# A nanobody against a Lactococcus negative regulator of proteolysis

The surface this nanobody covered on the Lactococcus negative regulator of proteolysis was built from helices and short loops, with leucine, isoleucine and phenylalanine side chains lying beside charged and polar ones. Every structure and binding outcome here was predicted from models of the complex, and none was measured.

Target sequence: MIKVYYRNSCNSSKQALAWFEKYNIDVEKLKINKITKTELIKTLSLSDKGLKEIVKRSNKANSKAMKQITSLKEMSFNDGITTLLEHPSLLQTPIILEGDKFLVGYNADEIRQFLPPEYRRKALR

Starting nanobody: QVQLQESGGGLVQPGGSLRLSCAASGLRISISIMGWFRQAPGKEREFVAMIRGSGGSTDYADSVKGRFTISRDNGKNTVYLQMDSLKPEDTAVYYCAAGFQGFRSDYSPSGYASWGQGTQVTVSS

Predicted starting complex, target first:
């Protein structure tokens, strides 16, 4: 089951949810504050960019959020994860998970990894 | 779930060699920060070596430089610690650890998310 952790005020979340609806792909929609420690660690384990990939980028965060994100980089892993779970507003949305597949943010090419095999074959033709 | 399994420990005479292995599941070592730590009786766990996922750069504690070599086999998802010219001071339980990019530098145990159970290395005549 594909899980989509989203935020209502996020255009990338809206784009991802619309894309799944367009392709008639059922997903479990979860607000970002429902993300668990296990799911954050799973996302990090799949990411070659690590923390940088899962937090809001400078163009998406106000100055207060950017100060908090900067302070994360000075924290140990354990403290950093705790801070993210307490402050999910620092996370980039959407966070999309299915088994060993993940995507953070919206990307029109990378989101295709979530197509069922028959749709992916048809979409490539 | 991330799991790390160390092996290859044992009893060896001073000047001898051992090769430790750490088999990983639930994460890809090619994109993770992997480290070896050790803990002698009555002492705190101390950094031995690390290998970074991107680029594969390595770092070592001063006490082991030139004697120990960290390496990995991405196909087997396994990290190794080759230990040469062993000294009685190297006697400890050796732990494999896994971390993620972007948090504070990981010469300390607090920078690592997952740990193995440890393997005993004893250097004695």
């Amino acid at each position: 089951m594909i899980k989509v952790y989203y935020r209502n005020s996020c255009n990338s979340s809206k784009q991802a949810l619309a894309w799944f609806e367009k392709y008639n792909i059922d997903v479990e929609k979860l607000k970002i504050n429902k993300i668990t420690k296990t799911e954050l660690i799973k996302t990090l384990s799949l990411s070659d960019k690590g923390l940088k990939e899962i937090v809001k980028r400078s163009n998406k965060a106000n100055s207060k959020a950017m100060k908090q994100i900067t302070s994360l980089k000075e924290m140990s892993f354990n403290d950093g994860i705790t801070t993210l779970l307490e402050h999910p507003s620092l996370l980039q949305t959407p966070i999309i998970l299915e088994g060993d597949k993940f995507l953070v943010g919206y990307n029109a090419d990378e989101i295709r990894q979530f197509l069922p095999p028959e749709y992916r074959r048809k979409a490539l033709r | 779930q991330v799991q790390l399994q160390e092996s290859g420990g044992g009893l060896v005479q001073p000047g001898g060699s051992l090769r430790l292995s750490c088999a990983a599941s639930g994460l890809r070592i090619s994109i993770s920060i992997m480290g070896w730590f050790r803990q002698a009786p009555g002492k705190e766990r101390e950094f031995v070596a690390m290998i970074r996922g991107s680029g594969g750069s390595t770092d070592y504690a001063d006490s082991v430089k030139g004697r120990f070599t960290i390496s990995r086999d991405n196909g087997k998802n396994t990290v190794y610690l080759q230990m040469d010219s062993l000294k009685p001071e190297d006697t400890a339980v050796y732990y494999c650890a896994a971390g993620f990019q972007g948090f504070r530098s990981d010469y300390s145990p607090s920078g690592y998310a997952s740990w193995g159970q440890g393997t005993q290395v004893t250097v004695s005549s």

Residues are numbered sequentially along each chain, without an antibody numbering scheme, and all mutations are in the binder.

At the start, CDR3 supplied most of the contacts. Its Phe100 lay against target Ile41, Leu44, Ser45 and Phe77, and its Phe103 against target Leu44, Leu51, Ser76, Phe77 and Gly80. From CDR1, Ile31 touched target Asp48.

## 1. Ile31Thr and Gly55Asp

The mutant carrying Ile31Thr and Gly55Asp ranked better than the start and became the running best. Thr31 rested on target Asp48 as isoleucine had, and a smaller, polar side chain may suit that acidic neighbor. Position 55, in CDR2, made no lasting contact before or after.

Elsewhere in CDR1, the Gly26 backbone gained a hydrogen bond to target Ser45, while Arg28 gained one to the target Leu46 backbone and a salt bridge with target Asp48. A better-seated CDR1 could explain the gain, although neither mutation was tested alone.

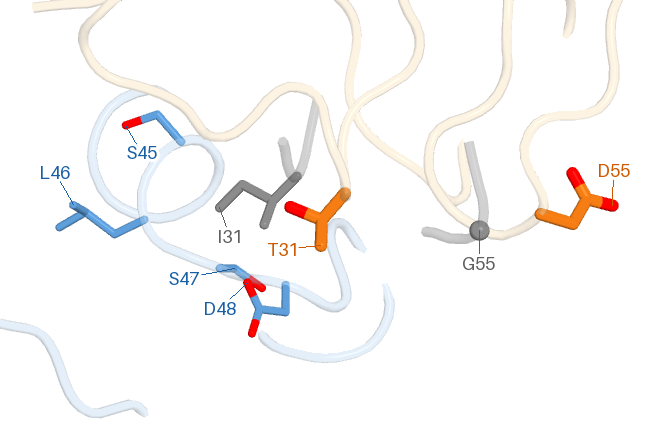
Ile31Thr and Gly55Asp, with old side chains in gray, new ones in orange and target residues Ser45 to Asp48 in blue. Here and below, any dashes link polar atoms that lie close in one sampled model; the text counts only contacts that most of the models share.

## 2. Phe100Tyr, Phe103Leu and Ser110Asn

Predicted affinity decreased sharply with Phe100Tyr, Phe103Leu and Ser110Asn. The nanobody could not be placed reliably, so the new contacts were unknown. Both phenylalanines had covered largely hydrophobic surface, where tyrosine would add a hydroxyl and leucine would remove a ring. Ser110, also in CDR3, had nestled against target Asn78 and made main-chain hydrogen bonds with it and target Phe77. Any of the three mutations could have been costly.

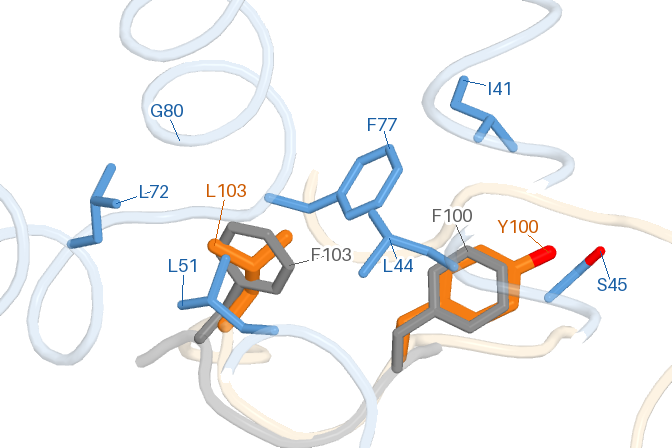
Phe103Leu and Phe100Tyr with target residues including Ile41, Leu44, Leu51 and Phe77.

## 3. Arg52Asn, Arg104Ser and Tyr107Asn

Arg52Asn, Arg104Ser and Tyr107Asn together were superior by the score, and all three were carried forward. Like arginine, Ser104 made main-chain hydrogen bonds with target Lys73 and Met75 and lay against target Glu74 and Met75, suggesting that this grip did not need a long, charged side chain.

Arginine's hydrogen bond to the target Glu74 backbone was lost, as was one from binder Gln101 to the target Asp48 backbone. Positions 52 and 107 had no persistent contacts, so the interface did not explain the improvement.

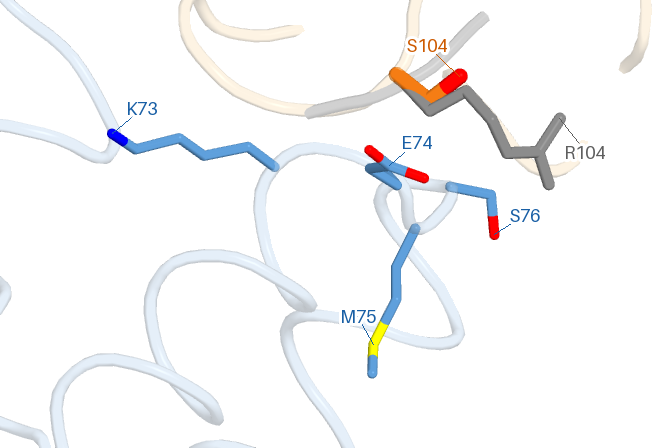
Arg104Ser beside target Lys73, Glu74, Met75 and Ser76.

## 4. Ile29Val and Ser32Ala

With Ile29Val and Ser32Ala, predicted affinity was essentially unchanged, and neither was kept. These CDR1 positions did not consistently touch the target in either form, which fits the indifference to trimming them.

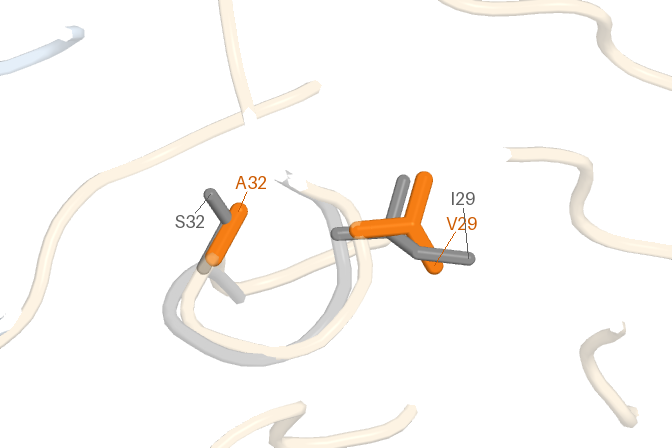
Ile29Val and Ser32Ala, with no target residue near enough to draw.

## 5. Thr31Ile and Ala113Leu

Combining Thr31Ile with Ala113Leu ranked far worse than the running best and gave no dependable binding mode. Ala113, in CDR3, had sat against target Phe77, where leucine may have been too bulky. Isoleucine at 31 had contacted target Asp48 in the starting design, which casts some suspicion on Leu113, but the reversion may also have contributed.

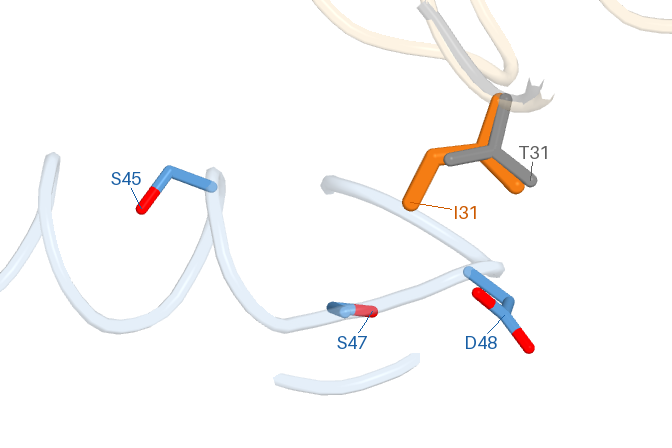
Thr31Ile near target Ser45, Ser47 and Asp48, with the mutant overlaid on the earlier design's pose.

## 6. Gly26Asn, Leu27Asp and Thr31Val

The CDR1 mutant Gly26Asn, Leu27Asp and Thr31Val was markedly inferior by the score. Val31 still touched target Asp48, but position 26 lost its backbone hydrogen bond to target Ser45, and position 27 no longer leaned on that serine. Glycine's flexibility may have allowed the bond, and aspartate is a poor substitute for leucine's nonpolar surface.

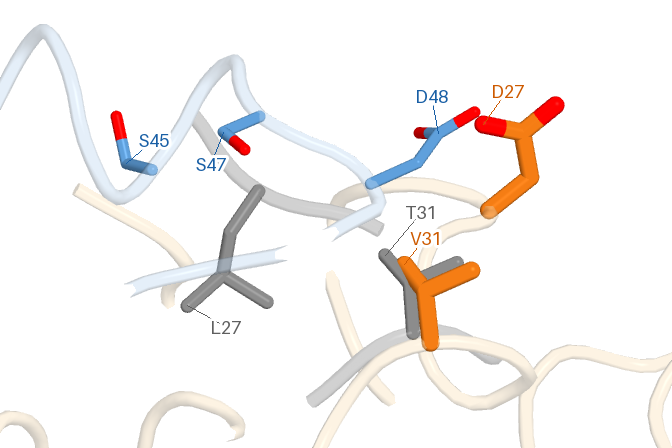
Thr31Val and Leu27Asp with target Ser45, Ser47 and Asp48.

## 7. Arg28Pro, Ser104Pro and Ser110Ala

Arg28Pro, Ser104Pro and Ser110Ala brought a large decrease in predicted affinity. Pro28 only grazed target Ser45, giving up arginine's bonds to target Leu46 and Asp48. Pro104 lay along target Lys73 to Met75 without either main-chain hydrogen bond, consistent with proline's missing amide hydrogen and restricted backbone.

Ala110 kept the bond to target Phe77 but lost target Asn78, and binder Phe103 lost touch with target Ser76. New contacts from binder Thr31 to target Ser45 and Ser47 evidently did not compensate.

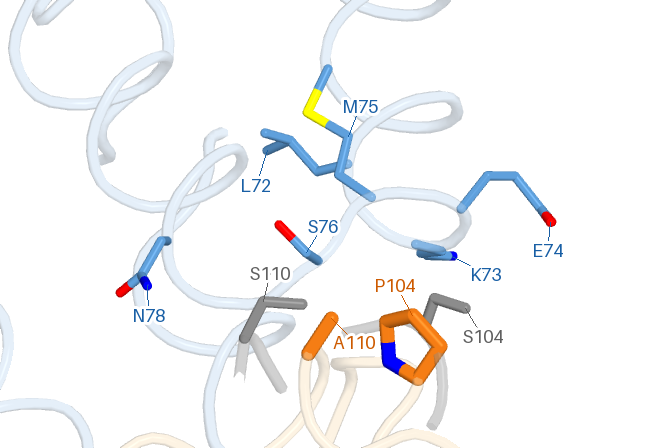
Ser104Pro and Ser110Ala with target Leu72 to Ser76 and Asn78.

## 8. Leu27His, Gln101Tyr and Gly102Tyr

The mutant with Leu27His, Gln101Tyr and Gly102Tyr ranked much worse, and its placement was uncertain. Leu27 had rested on target Ser45, Gln101 had made a main-chain hydrogen bond with target Leu51, and Gly102 had brushed target Leu51 and Lys73. Two added rings between the binder's phenylalanines may have crowded or reshaped CDR3.

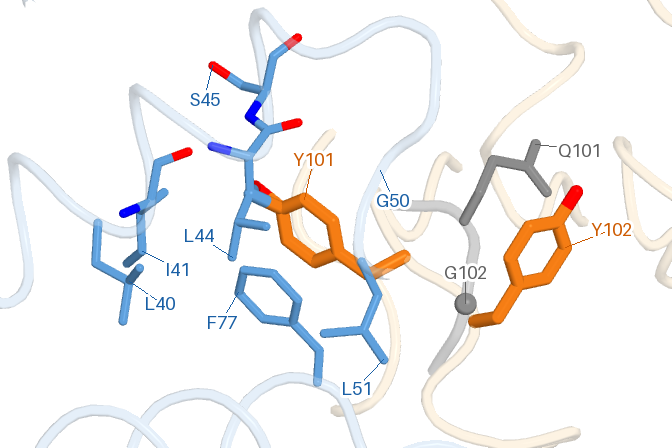
Gln101Tyr and Gly102Tyr with target residues including Leu44, Gly50, Leu51 and Phe77.

## 9. Gly26Phe, Gly102Tyr and Phe103Ala

Predicted affinity fell steeply for Gly26Phe, Gly102Tyr and Phe103Ala, and no trustworthy complex emerged. Alanine would remove the ring that had lain against target Leu51 and Phe77. Meanwhile, two glycines at the interface, one bonded to target Ser45, became large aromatics, so lost packing and crowding were both plausible.

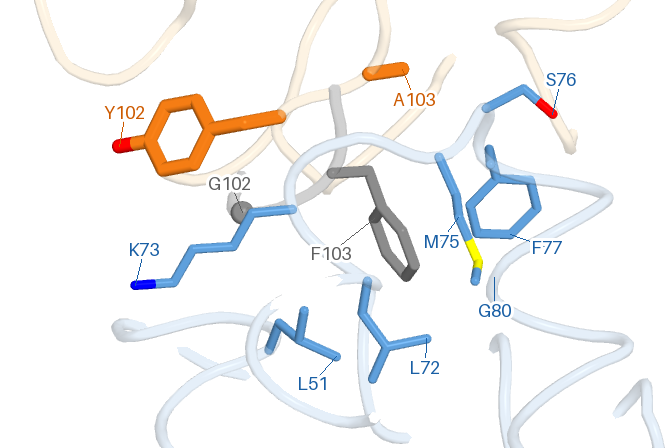
Phe103Ala and Gly102Tyr with target residues including Leu51, Lys73, Phe77 and Gly80.

## 10. Gly111Ala and Tyr112Lys

Gly111Ala with Tyr112Lys proved far inferior by the score, leaving the orientation unresolved. Gly111 had only skimmed target Ser76 and Phe77, and Tyr112 target Phe77 and Asn78. Such light contacts hardly explain the loss, although the pair may have shaped CDR3 between binder Ser110 and Ala113.

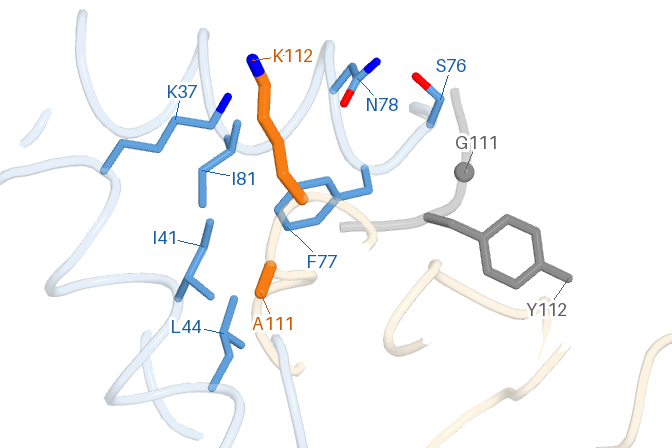
Tyr112Lys and Gly111Ala, overlaid on the earlier design's pose, with target residues including Ser76, Phe77 and Asn78.

## 11. Phe100Trp, Gln101Met and Ser110Glu

Together, Phe100Trp, Gln101Met and Ser110Glu ranked far below the running best, with no convincing docked position. Tryptophan may have overfilled the space beside target Ile41, Leu44 and Phe77, while glutamate would bring length and charge to serine's place against target Asn78. Methionine could in principle have kept the main-chain bond to target Leu51.

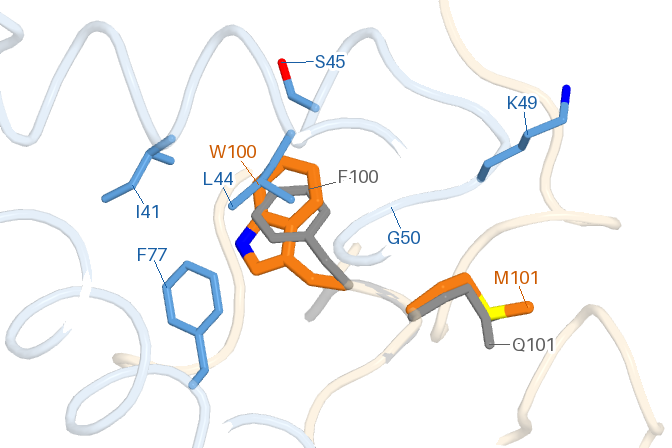
Phe100Trp and Gln101Met with target residues including Ile41, Leu44, Ser45 and Phe77.

## 12. Gln101Ser and Tyr112Leu

Gln101Ser and Tyr112Leu greatly decreased predicted affinity, and the model settled on no reliable arrangement. Gln101 had held target Leu51 through its main chain, and Tyr112 had been marginal to the interface. The contacts left this result unexplained, though either side chain might have supported the loop's shape.

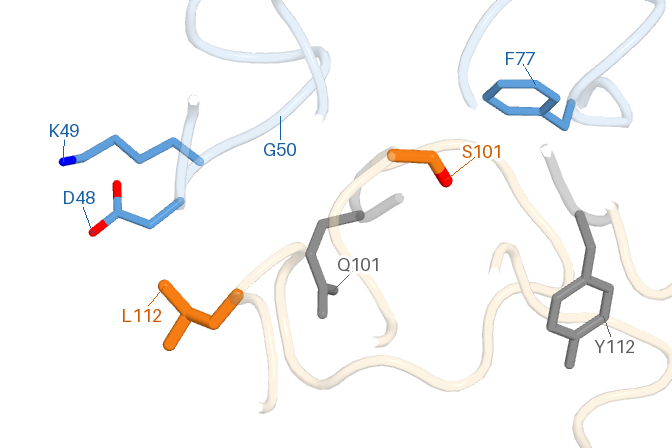
Gln101Ser and Tyr112Leu with target Asp48, Lys49, Gly50 and Phe77.

## 13. Arg28Pro, Ser104Pro and Ser110Glu

This mutant, with Arg28Pro, Ser104Pro and Ser110Glu, was also much inferior by the score. The prolines again replaced residues bonded to target Leu46, Asp48, Lys73 and Met75. Mutant 7 differed only in having alanine at 110 and still gave a definable complex, whereas this one did not, hinting that glutamate was less well tolerated beside target Asn78.

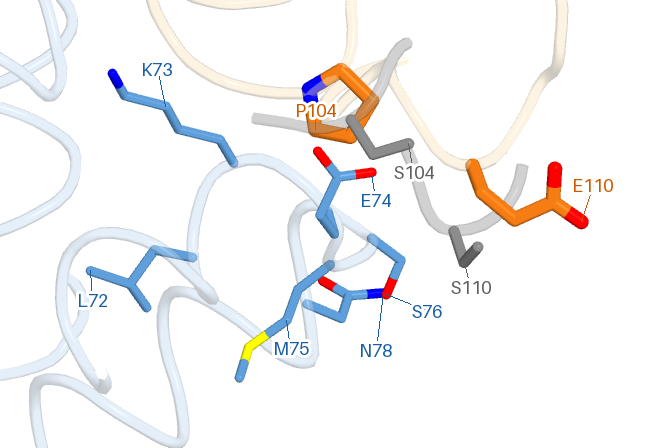
Ser104Pro and Ser110Glu with target Leu72 to Ser76 and Asn78.

## 14. Thr31Val, Phe103Tyr and Ser104Ala

The ranking was far worse for Thr31Val, Phe103Tyr and Ser104Ala, whose binding mode could not be established. Valine had reached target Asp48 in mutant 6, and alanine can make the main-chain bonds seen at 104. A tyrosine hydroxyl near target Leu51 and Phe77 was therefore a reasonable suspect, but its effect was not isolated.

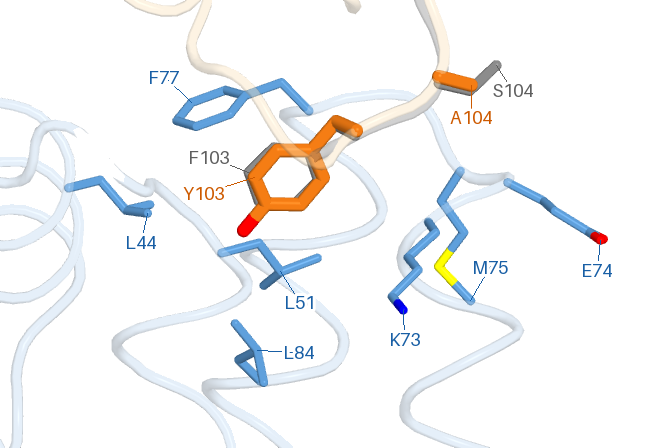
Phe103Tyr and Ser104Ala with target residues including Leu51, Lys73, Met75 and Phe77.

## 15. Ser32Ala, Ser105Gly and Asp106Leu

Predicted affinity increased with Ser32Ala, Ser105Gly and Asp106Leu, making this the running best. None of these positions had a lasting target contact before or after. Neighboring Ser104 exchanged its main-chain bond with target Lys73 for a side-chain bond to that residue's backbone, and stopped packing against target Met75. Ser32Ala had been part of the neutral mutant 4, so a CDR3 adjustment through 105 and 106 seems the likelier, though unproven, explanation.

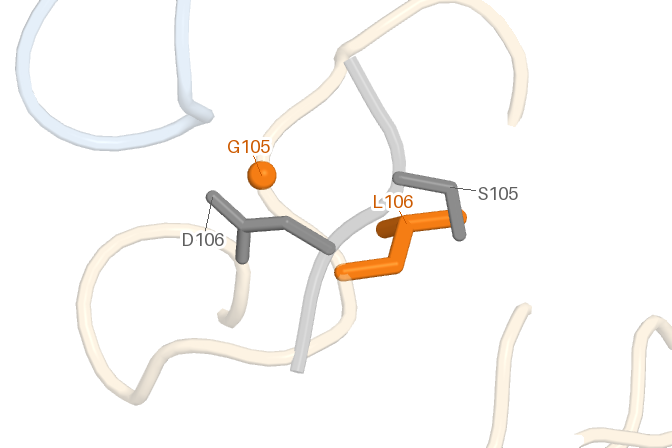
Asp106Leu and Ser105Gly, with no target residue within drawing range.

## What the predictions favor

Mutant 15 was the overall best, ranking far better than the start with a confidently modeled interface. It carried Ile31Thr, Ser32Ala, Arg52Asn, Gly55Asp, Arg104Ser, Ser105Gly, Asp106Leu and Tyr107Asn.

Final nanobody: QVQLQESGGGLVQPGGSLRLSCAASGLRISTAIMGWFRQAPGKEREFVAMINGSDGSTDYADSVKGRFTISRDNGKNTVYLQMDSLKPEDTAVYYCAAGFQGFSGLNSPSGYASWGQGTQVTVSS

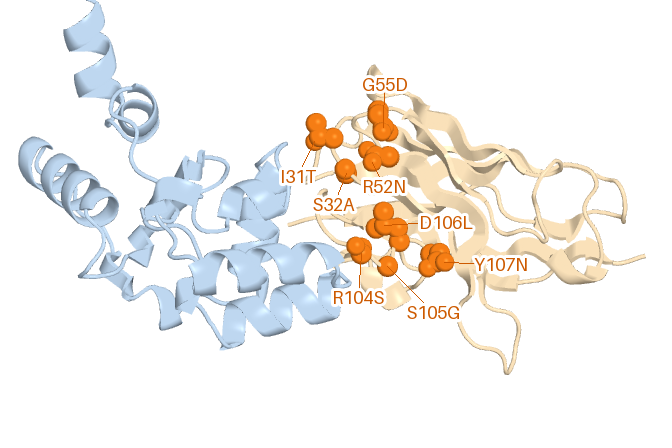
The whole final complex, with the target in pale blue, the binder in pale orange and side chains differing from the start as orange spheres.

The predictions favor phenylalanines at binder positions 100 and 103, covering the hydrophobic patch of target Ile41, Leu44, Leu51 and Phe77, with a small Ala113 alongside. Around them, they favor main-chain hydrogen bonds from Gln101 to target Leu51, Ser104 to target Met75, and Ser110 to target Phe77 and Asn78. In CDR1, they favor Gly26 and Leu27 at target Ser45, Arg28 bonding to the target Leu46 backbone, and a small polar Thr31 against target Asp48.

Because mutations came in groups, the cautions apply to combinations. The predictions disfavored mutants that replaced either phenylalanine, put prolines at 28 and 104, enlarged Gly26, Gly102, Gly111 or Ala113, or altered Gln101, Ser110 or Tyr112. The gains came with these residues intact and with most changes lying just outside the contact surface or farther away.